Designing a minibinder against 3-dehydroquinate dehydratase

The target is 3-dehydroquinate dehydratase from Thermotoga neapolitana.

Target sequence: MKLLVVNGPNLNMLGKRDRNVYGNFTYDDLVRMIEDWAKRNGVEVEVFQSNHEGEIIDRLHRLDFDGLVINPGAFTHYSYAIRDALEIVKVPKVEVHISNIHGREEFRRKSVTAEVCDGQISGLGAYGYILALEYVRKVSSESSK

Starting binder sequence: GILEALIRAMAEGDKEEIIRLLAELVEEIAELEQEGGYEVFLFINVDENGDYFEIRVIFRKKR

Predicted structure:
Amino acid sequence: MKLLVVNGPNLNMLGKRDRNVYGNFTYDDLVRMIEDWAKRNGVEVEVFQSNHEGEIIDRLHRLDFDGLVINPGAFTHYSYAIRDALEIVKVPKVEVHISNIHGREEFRRKSVTAEVCDGQISGLGAYGYILALEYVRKVSSESSK
Amino acid sequence: GILEALIRAMAEGDKEEIIRLLAELVEEIAELEQEGGYEVFLFINVDENGDYFEIRVIFRKKR
């Protein structure tokens, strides 16, 4: 089983921005936490980050993963191009946000990308990724129904 | 049940318990999705100040 984690614009700067919003937890810490989780669960994981809409779309088009966790960053609120790419992905997929996007300005509460996902998790910091990975892993397992 | 425990954990600011309870919830919802018959949409939103949380699970019958 291979799971893909996609991080959109500026997430590579996690821990190097306003610490009152994101704390001291760095992007490298996030990647390490995800990779450690994958090792403990016997899952192959790839963590991909790009500031470029087209690179995210091209990565999704490879369709070489069994489940997806995506934080599209600001593209969440307006990228129908990423939304269309996500709709092509037919494996379980969950959108995540480190912060509570729903407690901010009205335009930040809207997600055009989550509408084609199987869920959205926000406001739990880096643990939102782990919860999303657990869900996607379980749903993607080969257990017969 | 789990919602009562979650409300208590929120009131106490017990972040580890909140995460543990949400992990249990996510596991149960995933099991229900695997049983088939319904498509599932999972929405979890937690206020960073502990003032509220929102959990929505939508079960839509498969066609």

Every structure here is a computed model, and every effect on binding is predicted from those models rather than measured.

What happens if we change the binder's asparagine 45 to serine and valine 46 to alanine? Asn45 hydrogen-bonds to target Asn100 and Ser122 and touches His102, while Val46 pairs with the backbone of target Ser122 and touches Leu124.

Result: The pair is predicted to impair binding, so the starting design remains the incumbent. Ser45 loses target His102, while Ala46 adds contacts with target Asn100 and Gly123. This mixed picture does not explain the decline.

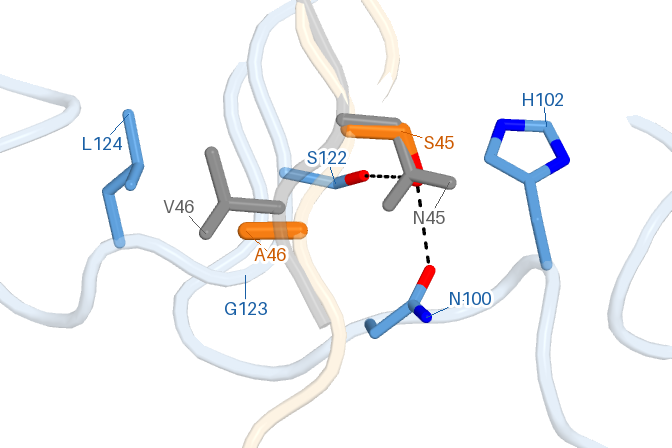
Valine 46 to alanine and asparagine 45 to serine, with old side chains gray, new ones orange, and target residues including Asn100, His102 and Ser122 blue. Each close-up shows one of several predicted models, with close polar atoms joined by dashes; the text counts only contacts that most of the models share.

How about isoleucine 19 to lysine and isoleucine 29 to valine, in the binder's second helix? Ile19 rests on target Tyr127, and Ile29 grazes target Tyr135.

Result: Predicted binding improves, and both swaps are kept. Lys19 stays against target Tyr127 and adds a hydrogen bond involving backbone, Val29 settles on target Tyr135, and binder Leu22 reaches target Leu131. The helix may sit more snugly.

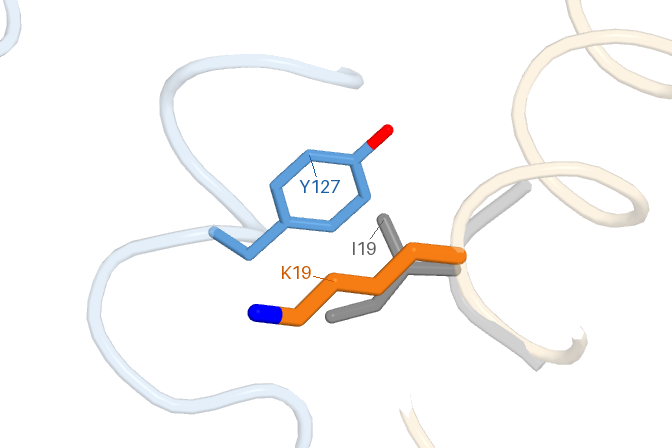
Isoleucine 19 to lysine, beside target Tyr127.

What follows from lysine 19 to leucine, phenylalanine 41 to tyrosine and tyrosine 52 to isoleucine? Lys19 contacts target Tyr127, the strand residue Phe41 covers target Cys117 through Gly119, and the loop residue Tyr52 hydrogen-bonds to target Asn100.

Result: This step is predicted to impair binding greatly and is discarded. No reliable bound arrangement emerges, so contacts cannot identify the cause.

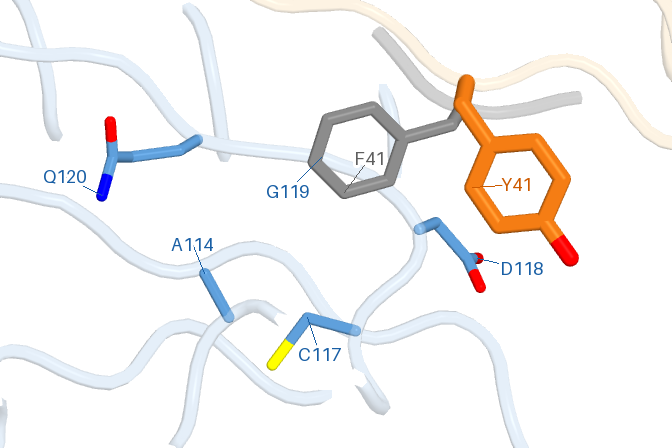
Phenylalanine 41 to tyrosine, near target Cys117, Asp118 and Gly119.

What would you expect from leucine 22 to glutamine and isoleucine 44 to phenylalanine? On the helix, Leu22 meets target Leu124 and Leu131. On the strand, Ile44 lies against target Ile121 and pairs with the backbone on either side of it.

Result: Predicted binding falls sharply, with no dependable placement, and the incumbent stays. Polarity or extra bulk may disrupt this hydrophobic patch.

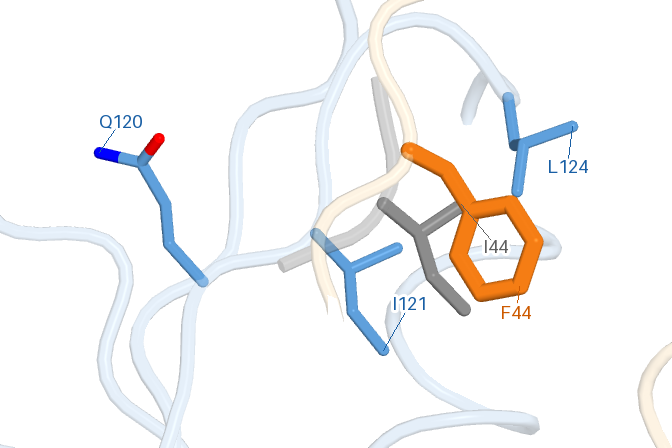
Isoleucine 44 to phenylalanine, overlaid on the earlier pose near target Ile121 and Leu124.

Where do glutamate 33 to alanine, glutamine 34 to arginine, phenylalanine 41 to lysine and phenylalanine 43 to tyrosine take us? Glu33 and Gln34 touch target Val139, and Gln34 hydrogen-bonds to the target backbone at Lys138 and Ser141. Phe41 covers target Cys117 through Gly119, and Phe43 meets target His102 and Gln120.

Result: Together they are predicted to improve binding, and all four carry forward. Arg34 forms a salt bridge with target Glu142, and Lys41 hydrogen-bonds to target Glu115's backbone while touching Asp118. Ala33 makes little contact and Tyr43 retains target Gln120. Positive charge near these acidic residues may outweigh lost bonds to target Asn100.

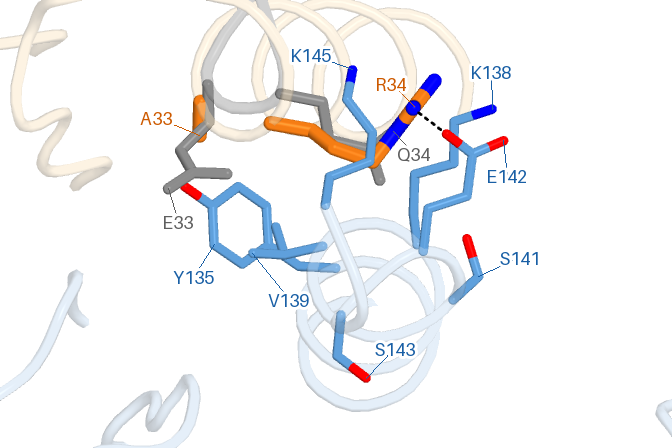
Glutamine 34 to arginine and glutamate 33 to alanine, near target Val139 and Glu142.

What about glutamate 35 to serine with leucine 42 to lysine? Glu35 only brushes target Lys145, while Leu42 pairs with the target backbone at Asp118 and Gln120 and leans on Tyr135.

Result: A large loss of binding is predicted, without a trustworthy pose, and neither swap survives. Burying a charge against target Tyr135 is a plausible cause.

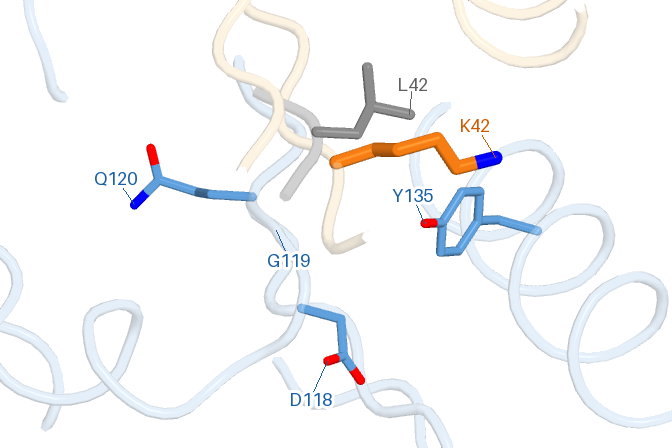
Leucine 42 to lysine, overlaid on the earlier pose near target Asp118, Gln120 and Tyr135.

How do alanine 23 to leucine, valine 46 to alanine and glutamate 48 to arginine fare? Ala23 skims target Tyr127 and Leu131, Val46 contacts target Ser122 and Leu124, and the loop residue Glu48 grazes target Ser99 and Gly123.

Result: The trio is predicted to improve binding and joins the incumbent. Leu23 reaches target Leu131 and Glu134, perhaps filling a gap. Arg48 scarcely touches the target. Ala46 adds a backbone hydrogen bond to target Asn100, though it also does so in the unfavorable first step.

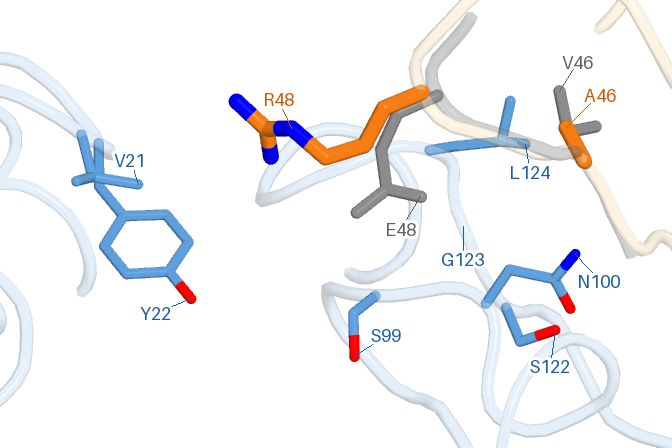
Valine 46 to alanine and glutamate 48 to arginine, near target Val21, Asn100 and Leu124.

What if we change leucine 22 to phenylalanine and valine 26 to alanine? Leu22 sits on target Leu124 and Leu131, and Val26 on target Leu131 and Tyr135.

Result: Modelled binding suffers severely, no convincing complex forms, and the incumbent holds. The ring may crowd one spot while alanine leaves a hollow at the next.

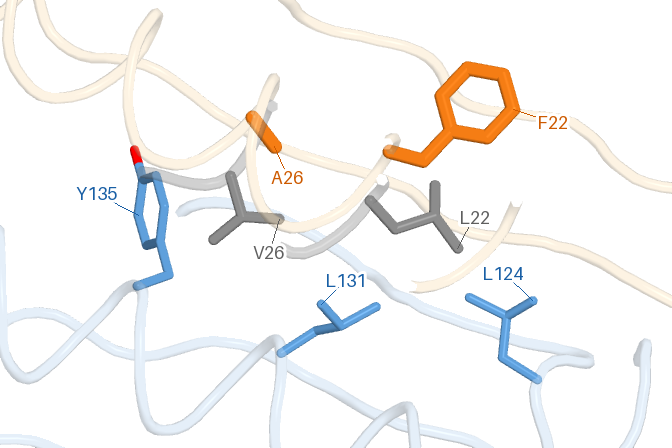
Leucine 22 to phenylalanine and valine 26 to alanine, overlaid on the earlier pose near target Leu124, Leu131 and Tyr135.

What comes of glutamate 27 to leucine, arginine 34 to methionine, alanine 46 to leucine and tyrosine 52 to glutamine? Glu27 lies by target Glu134 and Lys138, and Arg34 now contacts target Lys138 and Val139. Ala46 meets target Asn100, Ser122 and Leu124, while Tyr52 brushes target Asn100.

Result: Predicted binding is essentially unchanged, so the incumbent stays. Leu27 keeps target Lys138, Met34 touches target Lys138, Val139 and Glu142, Leu46 retains the backbone bonds, and Gln52 has no lasting partner. These positions seem tolerant, though opposing effects could cancel.

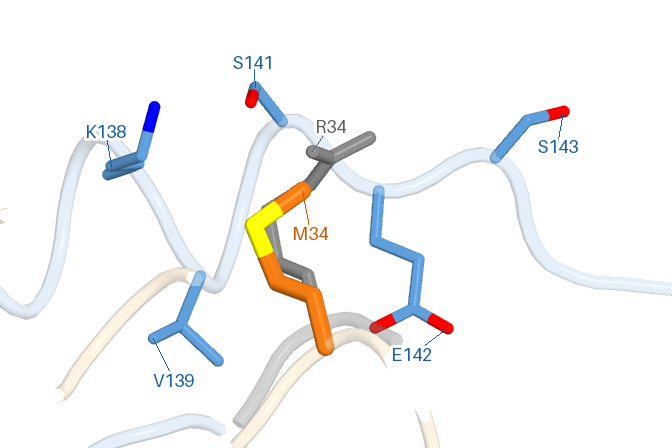
Arginine 34 to methionine, near target Lys138, Val139 and Glu142.

And glutamate 27 to arginine with asparagine 45 to serine? Glu27 touches target Lys138 and sits near Glu134, while Asn45 hydrogen-bonds to target His102 and Ser122.

Result: Binding is predicted to improve, and both are adopted. Arg27 forms a salt bridge with target Glu134, although Arg137 of the target is close, and Ser45 makes only glancing contacts. Turning repulsion into attraction is the likelier source of the gain.

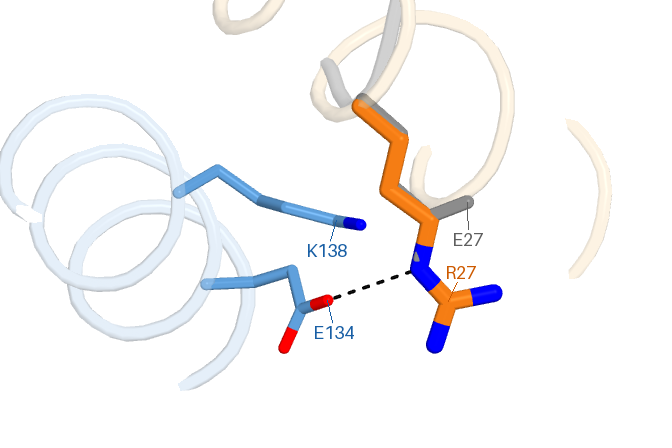
Glutamate 27 to arginine, beside target Glu134 and Lys138.

Which way do leucine 22 to isoleucine, lysine 41 to glutamate and aspartate 47 to glutamate move things? Leu22 touches target Leu124 and Leu131. Lys41 bonds to the target backbone at Glu115 and Cys117 and lies against Asp118, and Asp47 skims target Asn100 and Gly123.

Result: The set is predicted to impair binding and is dropped. Ile22 keeps both partners and Glu47 remains peripheral, but Glu41 loses the hydrogen bonds. A carboxylate cannot donate to backbone carbonyls, and target Asp118 probably repels it.

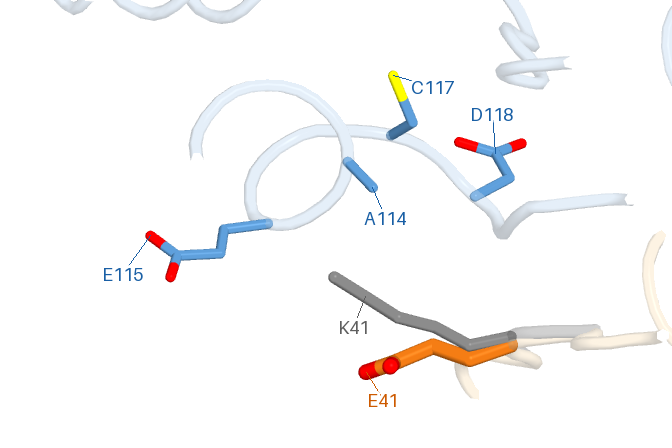
Lysine 41 to glutamate, near target Glu115, Cys117 and Asp118.

What do glycine 50 to phenylalanine and arginine 63 to asparagine do? Neither loop residue has a consistent target contact.

Result: They are predicted to improve binding and are retained. Phe50 lands on target Leu124, likely extending the hydrophobic interface, while Asn63 stays unengaged. Binder Glu31 also regains a salt bridge with target Lys138.

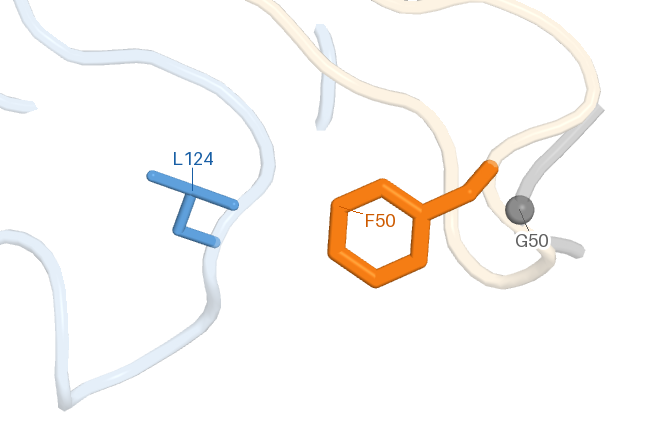
Glycine 50 to phenylalanine, beside target Leu124.

How would you judge leucine 32 to isoleucine, glycine 37 to lysine and phenylalanine 53 to leucine? They sit in the binder's second helix, a loop and its second strand, none steadily touching the target.

Result: Computed binding improves, giving a new incumbent. The replacements also lack steady contacts, though binder Ala33 now rests on target Val139. The contacts leave the gain largely unexplained.

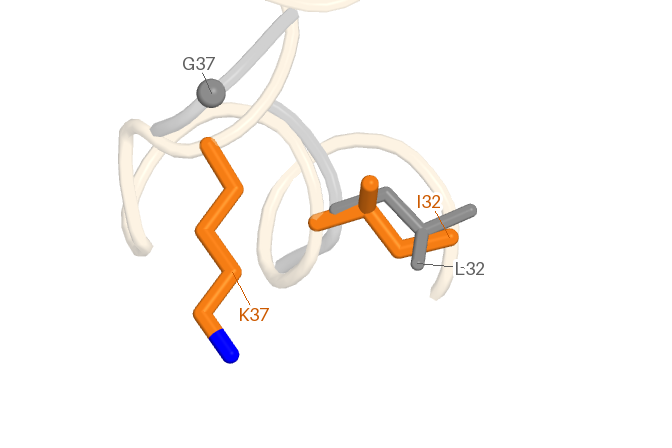
Leucine 32 to isoleucine and glycine 37 to lysine, with no target residue near enough to draw.

What happens with leucine 23 to valine, valine 26 to glutamate and glutamate 31 to aspartate? Leu23 meets target Leu131 and Glu134, Val26 meets target Leu131 and Tyr135, and Glu31 pairs with target Lys138.

Result: This step is predicted to impair binding severely and is rejected. Val23 and Asp31 largely lose touch, Glu26 puts a charge against target Leu131 and Tyr135, and binder Arg27 loses its salt bridge. Shorter reach and buried charge may both contribute.

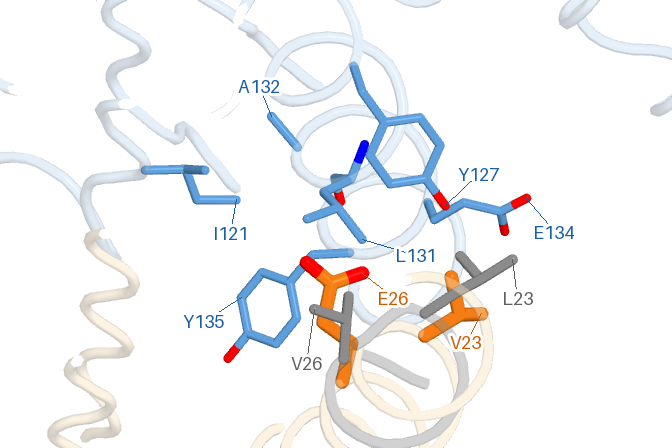
Valine 26 to glutamate and leucine 23 to valine, near target Leu131, Glu134 and Tyr135.

What of leucine 22 to valine, valine 26 to methionine, glutamate 31 to leucine and arginine 48 to lysine? Leu22 and Val26 together cover target Leu124, Leu131 and Tyr135, Glu31 pairs with target Lys138, and Arg48 grazes target Tyr22 and Gly123.

Result: Predicted binding drops steeply, and the incumbent stands. Val22 loses target Leu124, Leu31 cannot form the salt bridge, and Lys48 stays marginal. Met26 adds target Ile121, but may be too bulky here.

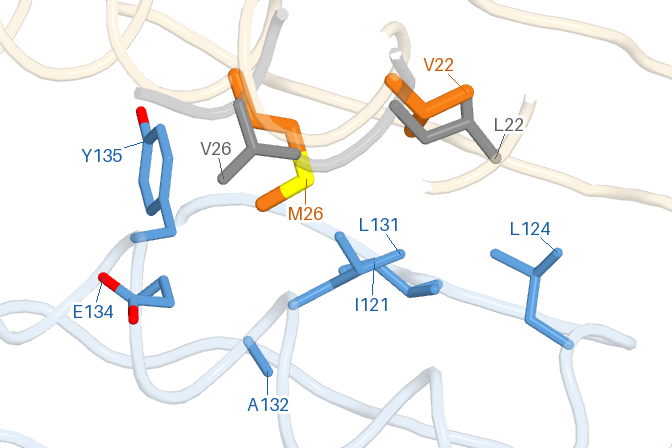
Valine 26 to methionine and leucine 22 to valine, near target Ile121, Leu124, Leu131 and Tyr135.

How does the design respond to alanine 33 to leucine and leucine 42 to phenylalanine? Ala33 touches target Val139, and Leu42 leans on target Tyr135 from the paired strand.

Result: The swaps are predicted to impair binding and are set aside. Leu33 keeps target Val139 and Phe42 gains neighbors including target Val94 and Ile121, yet binder Val26 and Val29 lose target Tyr135. The added bulk may wedge the helix away.

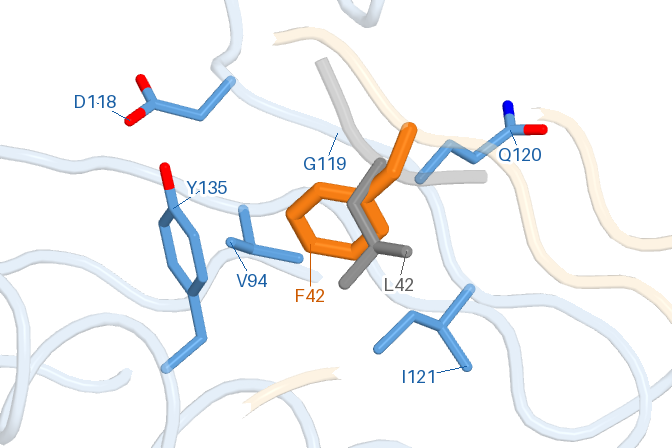
Leucine 42 to phenylalanine, near target Val94, Ile121 and Tyr135.

What is your guess for valine 29 to arginine and aspartate 47 to tyrosine? Val29 rests on target Tyr135, and the loop residue Asp47 brushes target Gly123.

Result: Weaker binding is predicted, so neither is kept. Tyr47 reaches target Asn100 and Gly103, but Arg29 nearly loses target Tyr135, and binder Arg34 and Ser45 lose hydrogen bonds. Those losses seem to outweigh the new contacts.

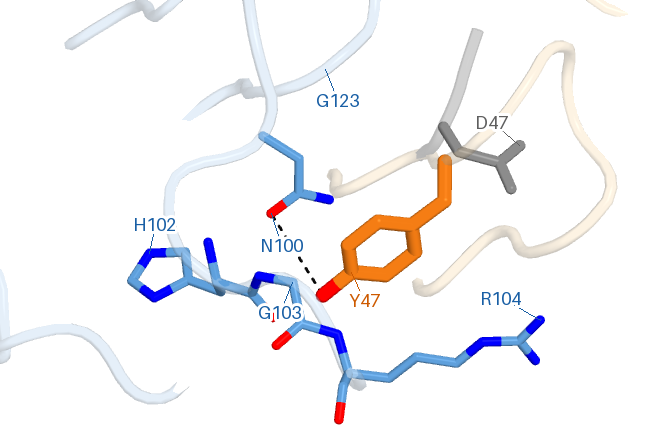
Aspartate 47 to tyrosine, near target Asn100 and Gly103.

Where do isoleucine 44 to asparagine and alanine 46 to histidine lead? Both pair with the target's strand, Ile44 touching target Ile121 and Ala46 touching target Leu124.

Result: They are predicted to impair binding greatly, leaving no credible docked structure, and the incumbent remains. Since leucine at binder position 46 appears tolerated, polarity against this hydrophobic surface is a likelier cause than size alone.

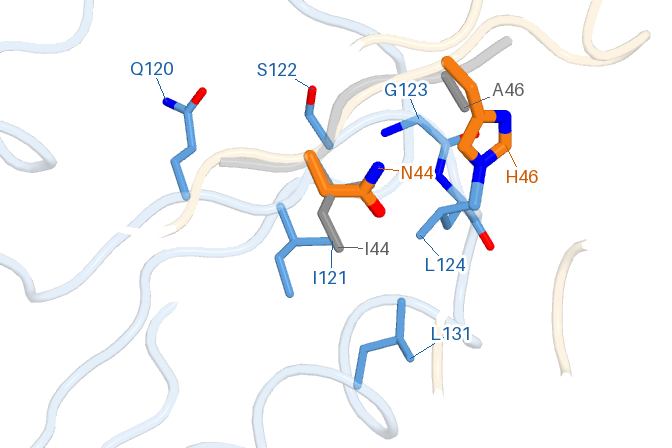
Isoleucine 44 to asparagine and alanine 46 to histidine, near target Ile121, Ser122 and Leu124.

The best design is the incumbent formed when Ile32, Lys37 and Leu53 enter the binder. It is predicted to bind far better than the start, with a confidently modelled interface.

Final sequence: GILEALIRAMAEGDKEEIKRLLLELVREVAEIAREGKYEVKLYISADRNFDYLEIRVIFRKKN

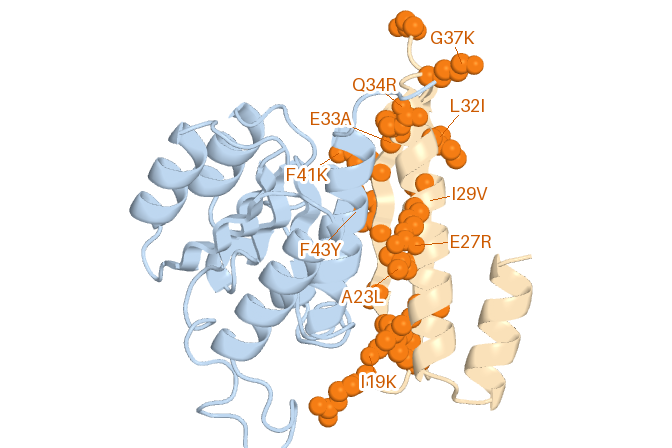
The final complex, with the target pale blue, the binder pale orange and side chains that differ from the start as orange spheres.

So what does this target want? The predictions favor a binder strand whose positions 42, 44 and 46 pair with the backbone of target Asp118, Gln120 and Ser122, alongside a helix covering target Leu124, Leu131 and Tyr135. They favor well-fitted aliphatic side chains in this core, namely binder Leu22, Leu23, Val26, Val29, Leu42 and Ile44, with Phe50 at its edge. Around it they favor polar partners: binder Lys19 at target Tyr127, Arg27 at target Glu134, Glu31 at target Lys138, and Lys41 at the target backbone near Asp118.

They disfavor polar, charged or bulkier residues at binder positions 22, 26, 42 and 44, and an acid at 41. Because every step combines swaps, these preferences for individual positions remain inferences.